Side-chain swaps in a minibinder against a DPANN hydrogenase maturation protease

A tryptophan stands out from a helix of the target, a hydrogenase maturation protease from the DPANN group, amid hydrophobic and charged neighbors. The binder is a 65-residue miniprotein that lays two helices across this surface. All structures and outcomes here are computed predictions, with no experiment behind them.

Target sequence: MKKILVFGNPLVPQDSLALKVAKTLQKEFVDIEFKELDAVEEIQNEGKNLIILDVVQGLKKTIVIDNLDQIKTTSIYTMHDFDLAWNLKLLKKIGAIEEVKIIGIPMNYAKKNAVKETKKIITSLLLKNE

Starting binder sequence: NRLERRLERIDDRFFREARVLKRKFERLEREGAPKEAFRELLEQLRRLQRRFNRDIERVIEEDNQ

Folding the sequences together gives this model.
Amino acid sequence: MKKILVFGNPLVPQDSLALKVAKTLQKEFVDIEFKELDAVEEIQNEGKNLIILDVVQGLKKTIVIDNLDQIKTTSIYTMHDFDLAWNLKLLKKIGAIEEVKIIGIPMNYAKKNAVKETKKIITSLLLKNE
Amino acid sequence: NRLERRLERIDDRFFREARVLKRKFERLEREGAPKEAFRELLEQLRRLQRRFNRDIERVIEEDNQ
């Protein structure tokens, strides 16, 4: 079964969009597990090749980020961006994970657009090779 | 308001400490450091995150009393 890891804080409206998108898309992709993670430390238990759904600052539309250097943590010292990107880089450096793709949703983005764009990305990444 | 100020102080401390770890990471990358150095840095980051989470929980719990 394919799996997408989802990060967000349901108590923070600006940081809950990925959770809402995942809840909506779970109904359309019954063969994909959308797994919400509470803490970044859980990532290494989920496999070496990861797909993550998360809100990322500085984006104009939903995109796939597969080069972790593209995540700019220096522009904003928010705990969200710092925690995820740096955990992933460190996990990769020590060999605990191998490849990661982040489906990045823009901050303050309309849910309808995020759902449509994420659905297209998931179809391309996970279902074309089957 | 008082809760917000306490949370802001915890956030400020976290960001200052996190910046130190960011500088360490950048240095280790430039030096081509071995995996063990990055493993040690990951442990430092996770200890910082756990302490931050505990401090936040304590402040919220105290405010509820």

Each step makes swaps in the parent, meaning the best binder so far, and is judged against it.

Step 1 is F14H+E29V. Binder Phe14 rests on target Met79, and binder Glu29 forms a salt bridge with target Lys93. Per the model, the pair probably leaves affinity about the same, and the parent stays. His14 keeps the Met79 contact and adds a hydrogen bond to target Asp83, while Val29 hardly reaches Lys93. A gain and a loss may cancel, or neither may matter much.

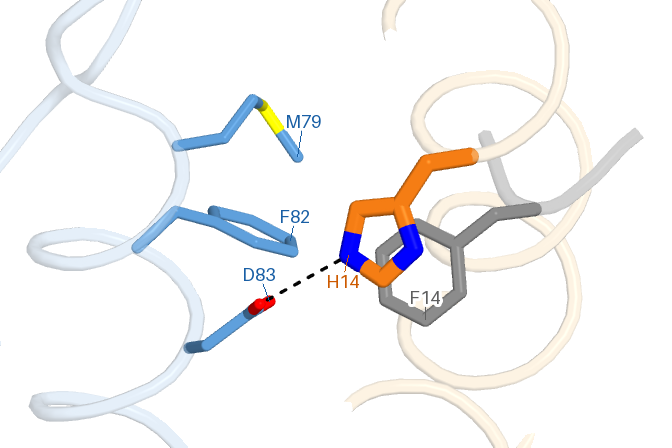
F14H, with the old side chain in gray, the new one in orange, and target Met79, Phe82 and Asp83 in blue. Each close-up shows one of several predicted models, with close polar atoms joined by dashes; a bond that most other predictions lack is treated as absent in the text.

Step 2 is K22M+F25Y. Binder Lys22 lies against target Trp86, and binder Phe25 against target Trp86, Lys89 and Leu90. With these swaps, the binder's predicted hold tightens, and the variant becomes the parent. Met22 spans target Phe82 and Trp86, while Tyr25 keeps Trp86 and Leu90. An uncharged, flexible chain plausibly suits the aromatic patch better than lysine, although neither swap is tested alone.

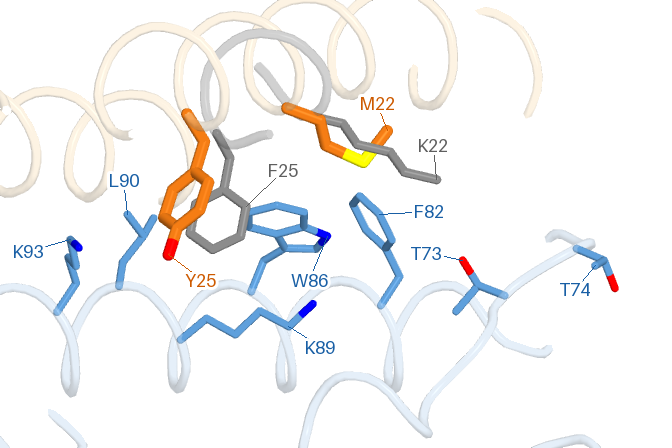
K22M+F25Y beside target Phe82, Trp86, Lys89 and Leu90.

Step 3, D11L+A18W, replaces an aspartate touching target Ile76 and an alanine touching target Phe82. Our model suggests that recognition is essentially unaffected, so neither swap is kept. Binder Leu11 shifts to target Met79, and Trp18 covers target Phe82 and Trp86. Binder Met22 loses Phe82, so the large ring may simply take surface from a neighbor.

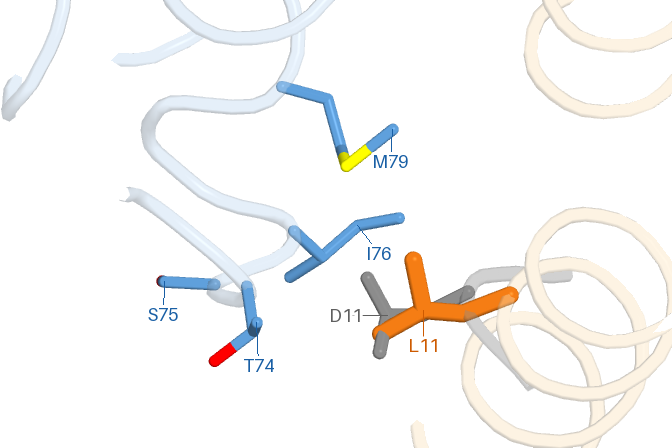
D11L beside target Ile76 and Met79.

Step 4 is Y25R+L41P. Both old residues contact target Leu90, and the tyrosine also meets target Trp86. The predicted effect is strongly unfavorable, and the parent stands. The variant cannot be placed reliably on the target. Proline probably disrupts the second helix, since it cannot donate a backbone hydrogen bond, and arginine may bring unwelcome charge to a hydrophobic patch.

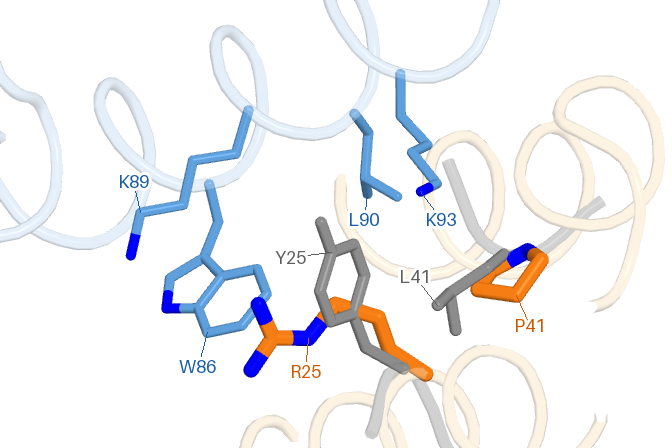
Y25R+L41P laid onto the parent's pose, with target Trp86, Lys89, Leu90 and Lys93.

Step 5 is F38Y+L41Q. Binder Phe38 sits against target Leu90 and Lys93, and binder Leu41 shares Leu90. Per the model, the pair probably lowers affinity, and it is dropped. Both new residues keep their predecessors' partners, but binder Gln49 loses its hydrogen bond to the backbone of target Asp83. Burying polar groups against a leucine, which cannot replace their bonds to water, is a likely cost.

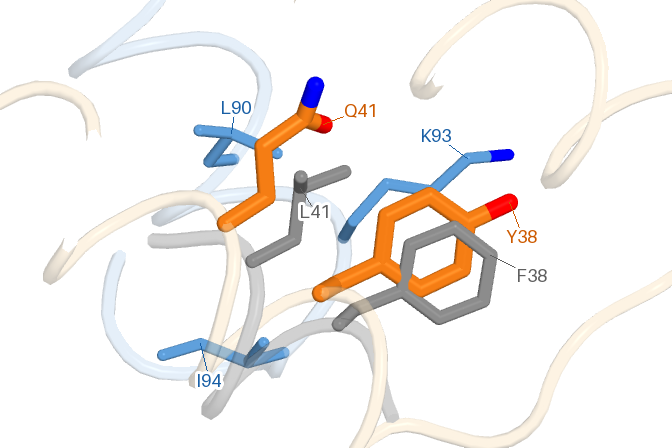
F38Y+L41Q beside target Leu90, Lys93 and Ile94.

Step 6 is F14Y+R50Y. In this parent, Phe14 touches target Met79, Phe82 and Asp83, and Arg50 touches target Val40. With the tyrosines, the modelled hold is about unchanged, and the parent remains. Tyr14 keeps Met79 and Phe82 and hydrogen-bonds to Asp83, whereas Tyr50 only grazes Val40. As in step 1, the new bond may be worth little or be offset by the other swap.

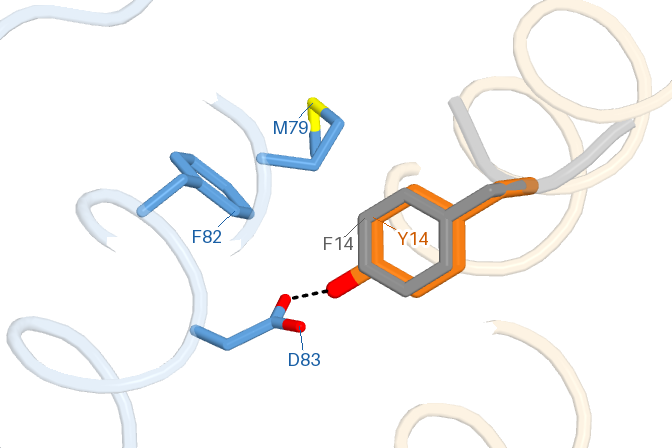
F14Y beside target Met79, Phe82 and Asp83.

Step 7, K35R+F38L, changes the lysine resting on target Ile94 and the phenylalanine against target Leu90 and Lys93. Our model suggests that this severely hinders recognition, and the pair is discarded. No dependable complex emerges, so contacts cannot explain the result. Leucine may underfill the space left by the ring, but the arginine could also be responsible.

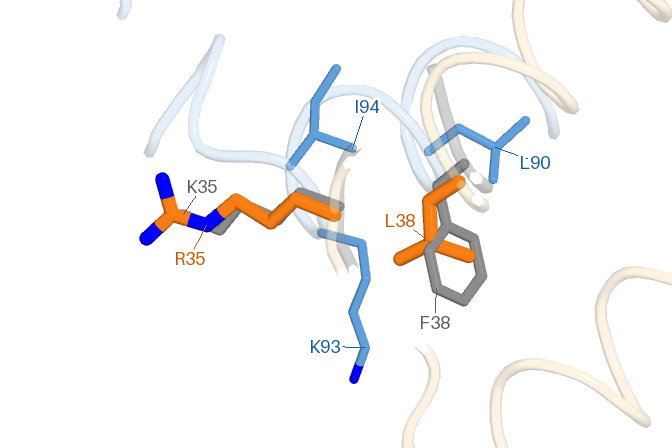
K35R+F38L with target Leu90, Lys93 and Ile94.

Step 8 is D11I+F52Y. Binder Asp11 meets target Ile76, and binder Phe52 meets target Met79. The computed effect is favorable, and both swaps pass into a new parent. Ile11 contacts Ile76 and Met79 together, Tyr52 stays on Met79, and binder Tyr25 picks up target Lys89. A hydrophobic chain should suit these partners better than a carboxylate. Leucine brings no net gain in step 3, however, so isoleucine's shape or the accompanying swaps may matter.

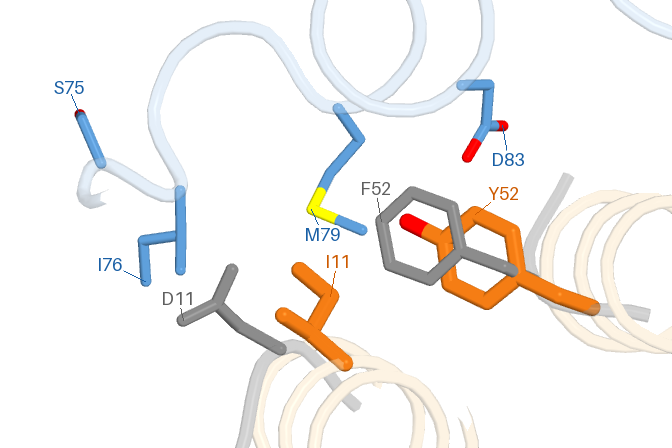
D11I+F52Y beside target Ser75, Ile76, Met79 and Asp83.

Step 9 is K35W+L45D. Binder Lys35 leans on target Ile94, and binder Leu45 on target Trp86. Per the model, affinity probably falls sharply, and the parent is retained. The variant's position on the target is too uncertain to read. A carboxylate buried beside the tryptophan is a likely cause, although the change at position 35 may contribute.

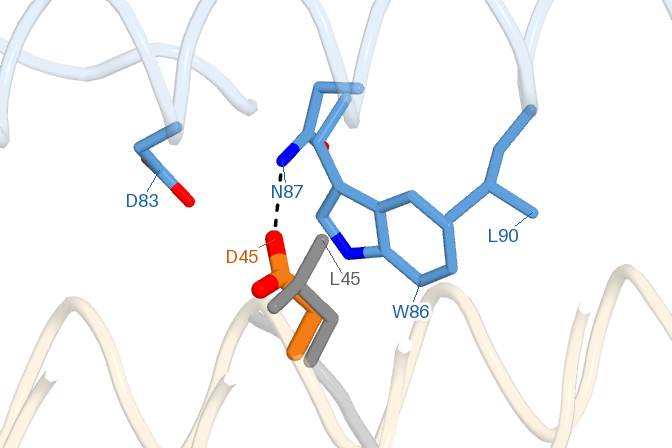
L45D with target Asp83, Trp86, Asn87 and Leu90.

Step 10 is F15A+R46N. Binder Phe15 touches target Ile76 and Phe82. Binder Arg46 forms a salt bridge with target Glu42 and hydrogen bonds to target Gln44, Asn87 and the Glu41 backbone. With these swaps, the predicted hold loosens, and neither is kept. Ala15 only brushes target Met79, and Asn46 rests on Glu41 without the polar network. Either shortened side chain could account for the decline.

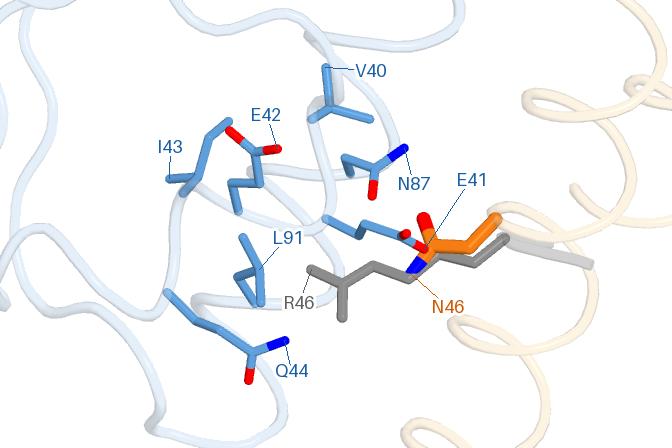
R46N beside target Glu41, Glu42, Gln44 and Asn87.

Step 11, F15G+F38W, removes the same ring from target Ile76 and Phe82 and enlarges the one on target Leu90 and Lys93. Our model suggests that this hinders recognition, so the parent stays. Gly15 scarcely meets Ile76, while Trp38 keeps both partners. Lost packing and glycine's poor helix propensity offer the simplest explanation, though tryptophan's bulk is not ruled out.

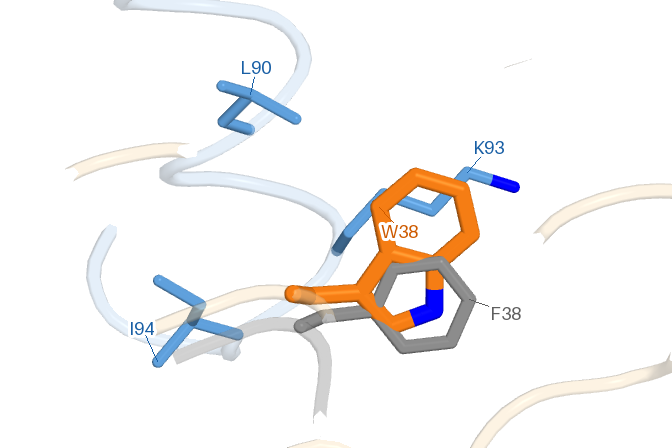
F38W beside target Leu90, Lys93 and Ile94.

Step 12 is M22Q+R46W. Binder Met22 bridges target Phe82 and Trp86, and binder Arg46 holds its polar network around target Glu42. The prediction is unfavorable, and the variant is set aside. Gln22 retains only Trp86, and Trp46 merely skims target Gln44, Asn87 and Leu91. Reduced cover of Phe82, the missing polar bonds or both may be the cause.

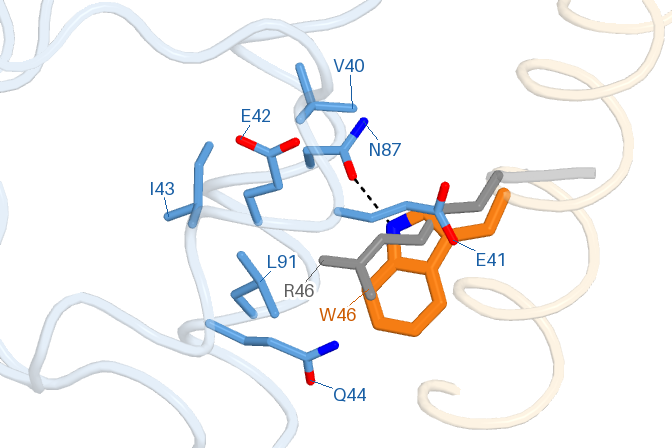
R46W beside target Glu42, Gln44, Asn87 and Leu91.

Step 13, M22Y+I60L, replaces the methionine on target Phe82 and Trp86 and an isoleucine on target Leu11. Per the model, the pair probably lowers affinity greatly, and it is not carried forward. Binder Leu60 keeps its partner, while Tyr22 touches Trp86 alone. A rigid ring may fit this patch less well than methionine, but the contacts do not explain so large a drop.

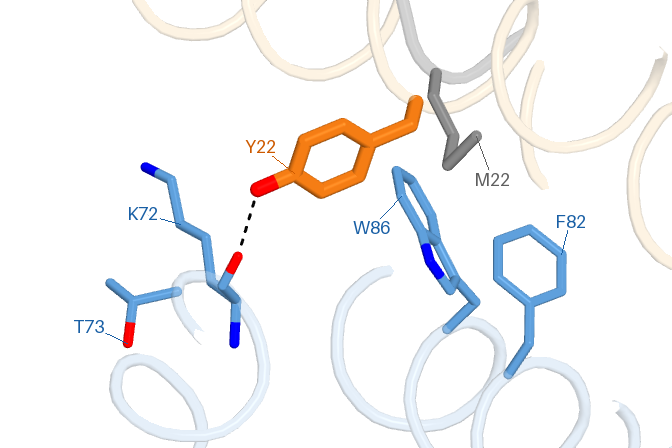
M22Y beside target Lys72, Thr73, Phe82 and Trp86.

Step 14 is F14H+A18M. Binder Phe14 now lies on target Met79 and Phe82, and binder Ala18 on Phe82. With this pair, the computed hold tightens, and the variant becomes the parent. His14 contacts Met79 and hydrogen-bonds to target Asp83, while Met18 reaches target Phe82 and Trp86. Binder Leu7, Leu45 and Asn53 gain target Ile76, Leu90 and Asp38, respectively. Unlike the tryptophan of step 3, Met18 leaves binder Met22 on Phe82, which may help, although the credit belongs to the pair.

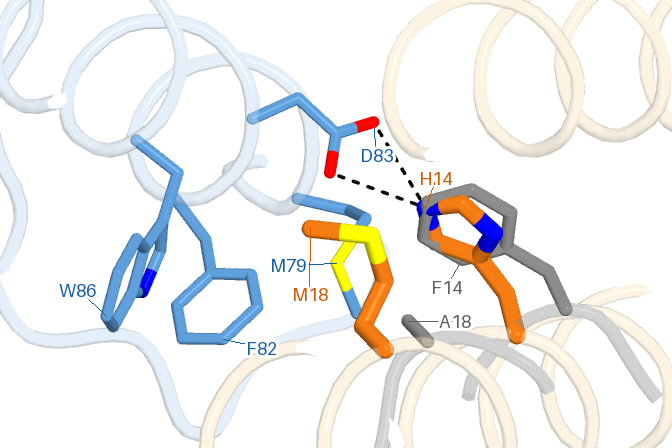
F14H+A18M beside target Met79, Phe82, Asp83 and Trp86.

Step 15, M18W+L41Y, puts rings in place of the methionine on target Phe82 and Trp86 and the leucine on target Leu90. Our model suggests that recognition suffers badly, and the parent stands. The new residues keep those partners, but binder Met22, Tyr25 and Leu42 lose target Phe82, Lys89 and Asn87, respectively, which hints at crowding. Since Trp18 is tolerated in step 3, the cost may lie in losing methionine, adding Tyr41 or combining the rings.

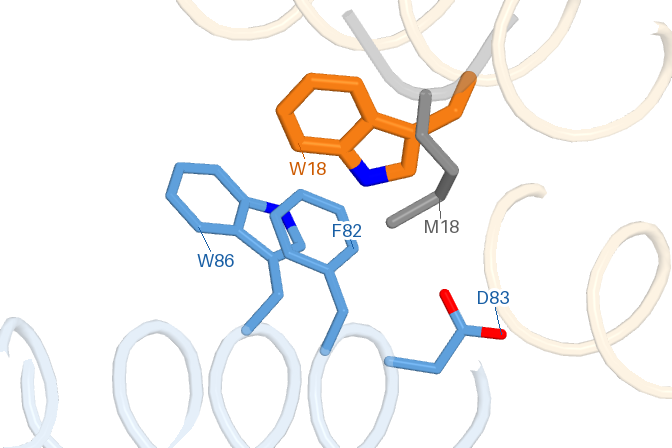
M18W beside target Phe82, Asp83 and Trp86.

Step 16 is F38Y+L41M. Both old residues sit on target Leu90, and the phenylalanine also on target Lys93. There is no clear predicted effect, and the parent remains. Tyr38 keeps only Lys93, while Met41 stays on Leu90. Although the parents differ, comparison with step 5 suggests that glutamine is the liability there and that binder position 41 prefers a nonpolar chain.

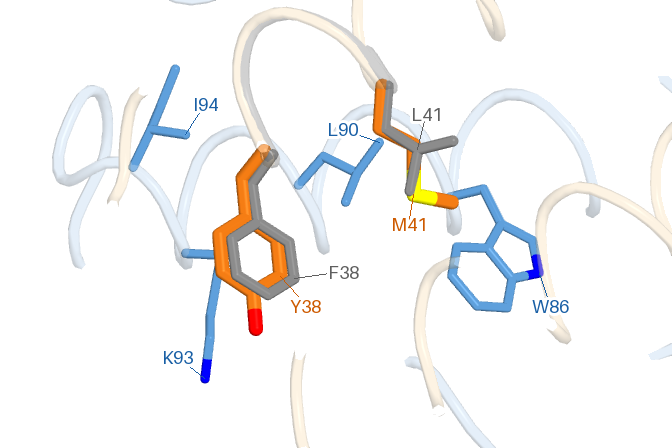
F38Y+L41M beside target Trp86, Leu90, Lys93 and Ile94.

Step 17 is E8R+R46I. Binder Glu8 touches target Ile76, and binder Arg46 bonds to target Glu41, Glu42, Gln44 and Asn87. Per the model, affinity probably changes little, and the swaps are not adopted. Arg8 finds no lasting partner, and Ile46 trades the polar network for contact with target Val40. The network thus seems replaceable, perhaps because hydrophobic packing compensates, though Arg8 could mask a loss.

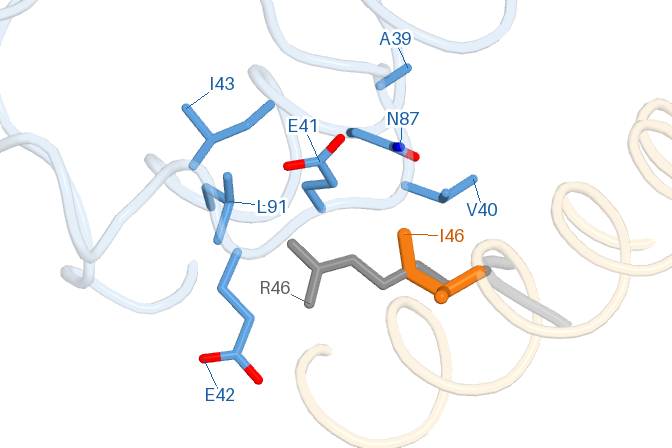
R46I beside target Val40, Glu41, Glu42 and Asn87.

The best design overall comes from step 14 and carries D11I+F14H+A18M+K22M+F25Y+F52Y. It is predicted to bind far better than the starting design, and its interface is modelled with confidence.

Final binder sequence: NRLERRLERIIDRHFREMRVLMRKYERLEREGAPKEAFRELLEQLRRLQRRYNRDIERVIEEDNQ

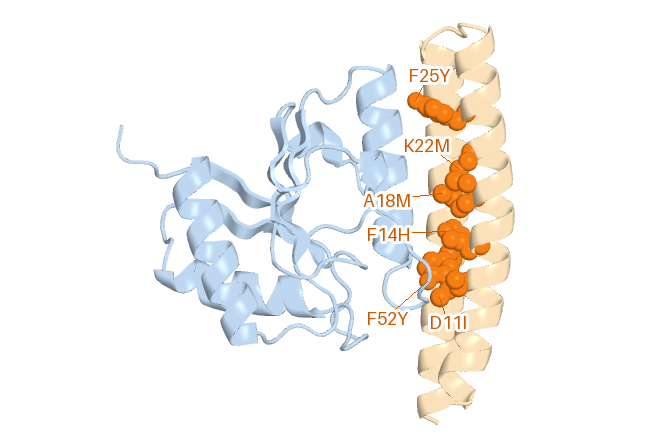
The final complex, with the target in pale blue, the binder in pale orange and side chains that differ from the start as orange spheres.

The predictions favor a binder that covers the target's hydrophobic strip from Ile76 and Met79, through Phe82 and Trp86, to Leu90. On the binder's first helix, that means isoleucine at 11, phenylalanine at 15, flexible methionines at 18 and 22, and an aromatic ring at 25. On the second, it means phenylalanine or tyrosine at 38, leucine or methionine at 41, leucines at 42 and 45, and a ring at 52. Among polar contacts, the favored design has binder His14 and Gln49 bonding to target Asp83, and binder Arg46 engaging the target's acidic loop, though isoleucine appears tolerable at 46. Binder Lys35 is best left on target Ile94, since both variants that replace it fare much worse.

Because the swaps come in pairs, these preferences are inferences. The predictions disfavor designs with proline or glycine in the contacting helices, polar or charged groups at binder positions 41 and 45, arginine at 25, or loss of the rings at 15 and 38. They also disfavor glutamine at 22 and bulky aromatics at 22, 41 and 46.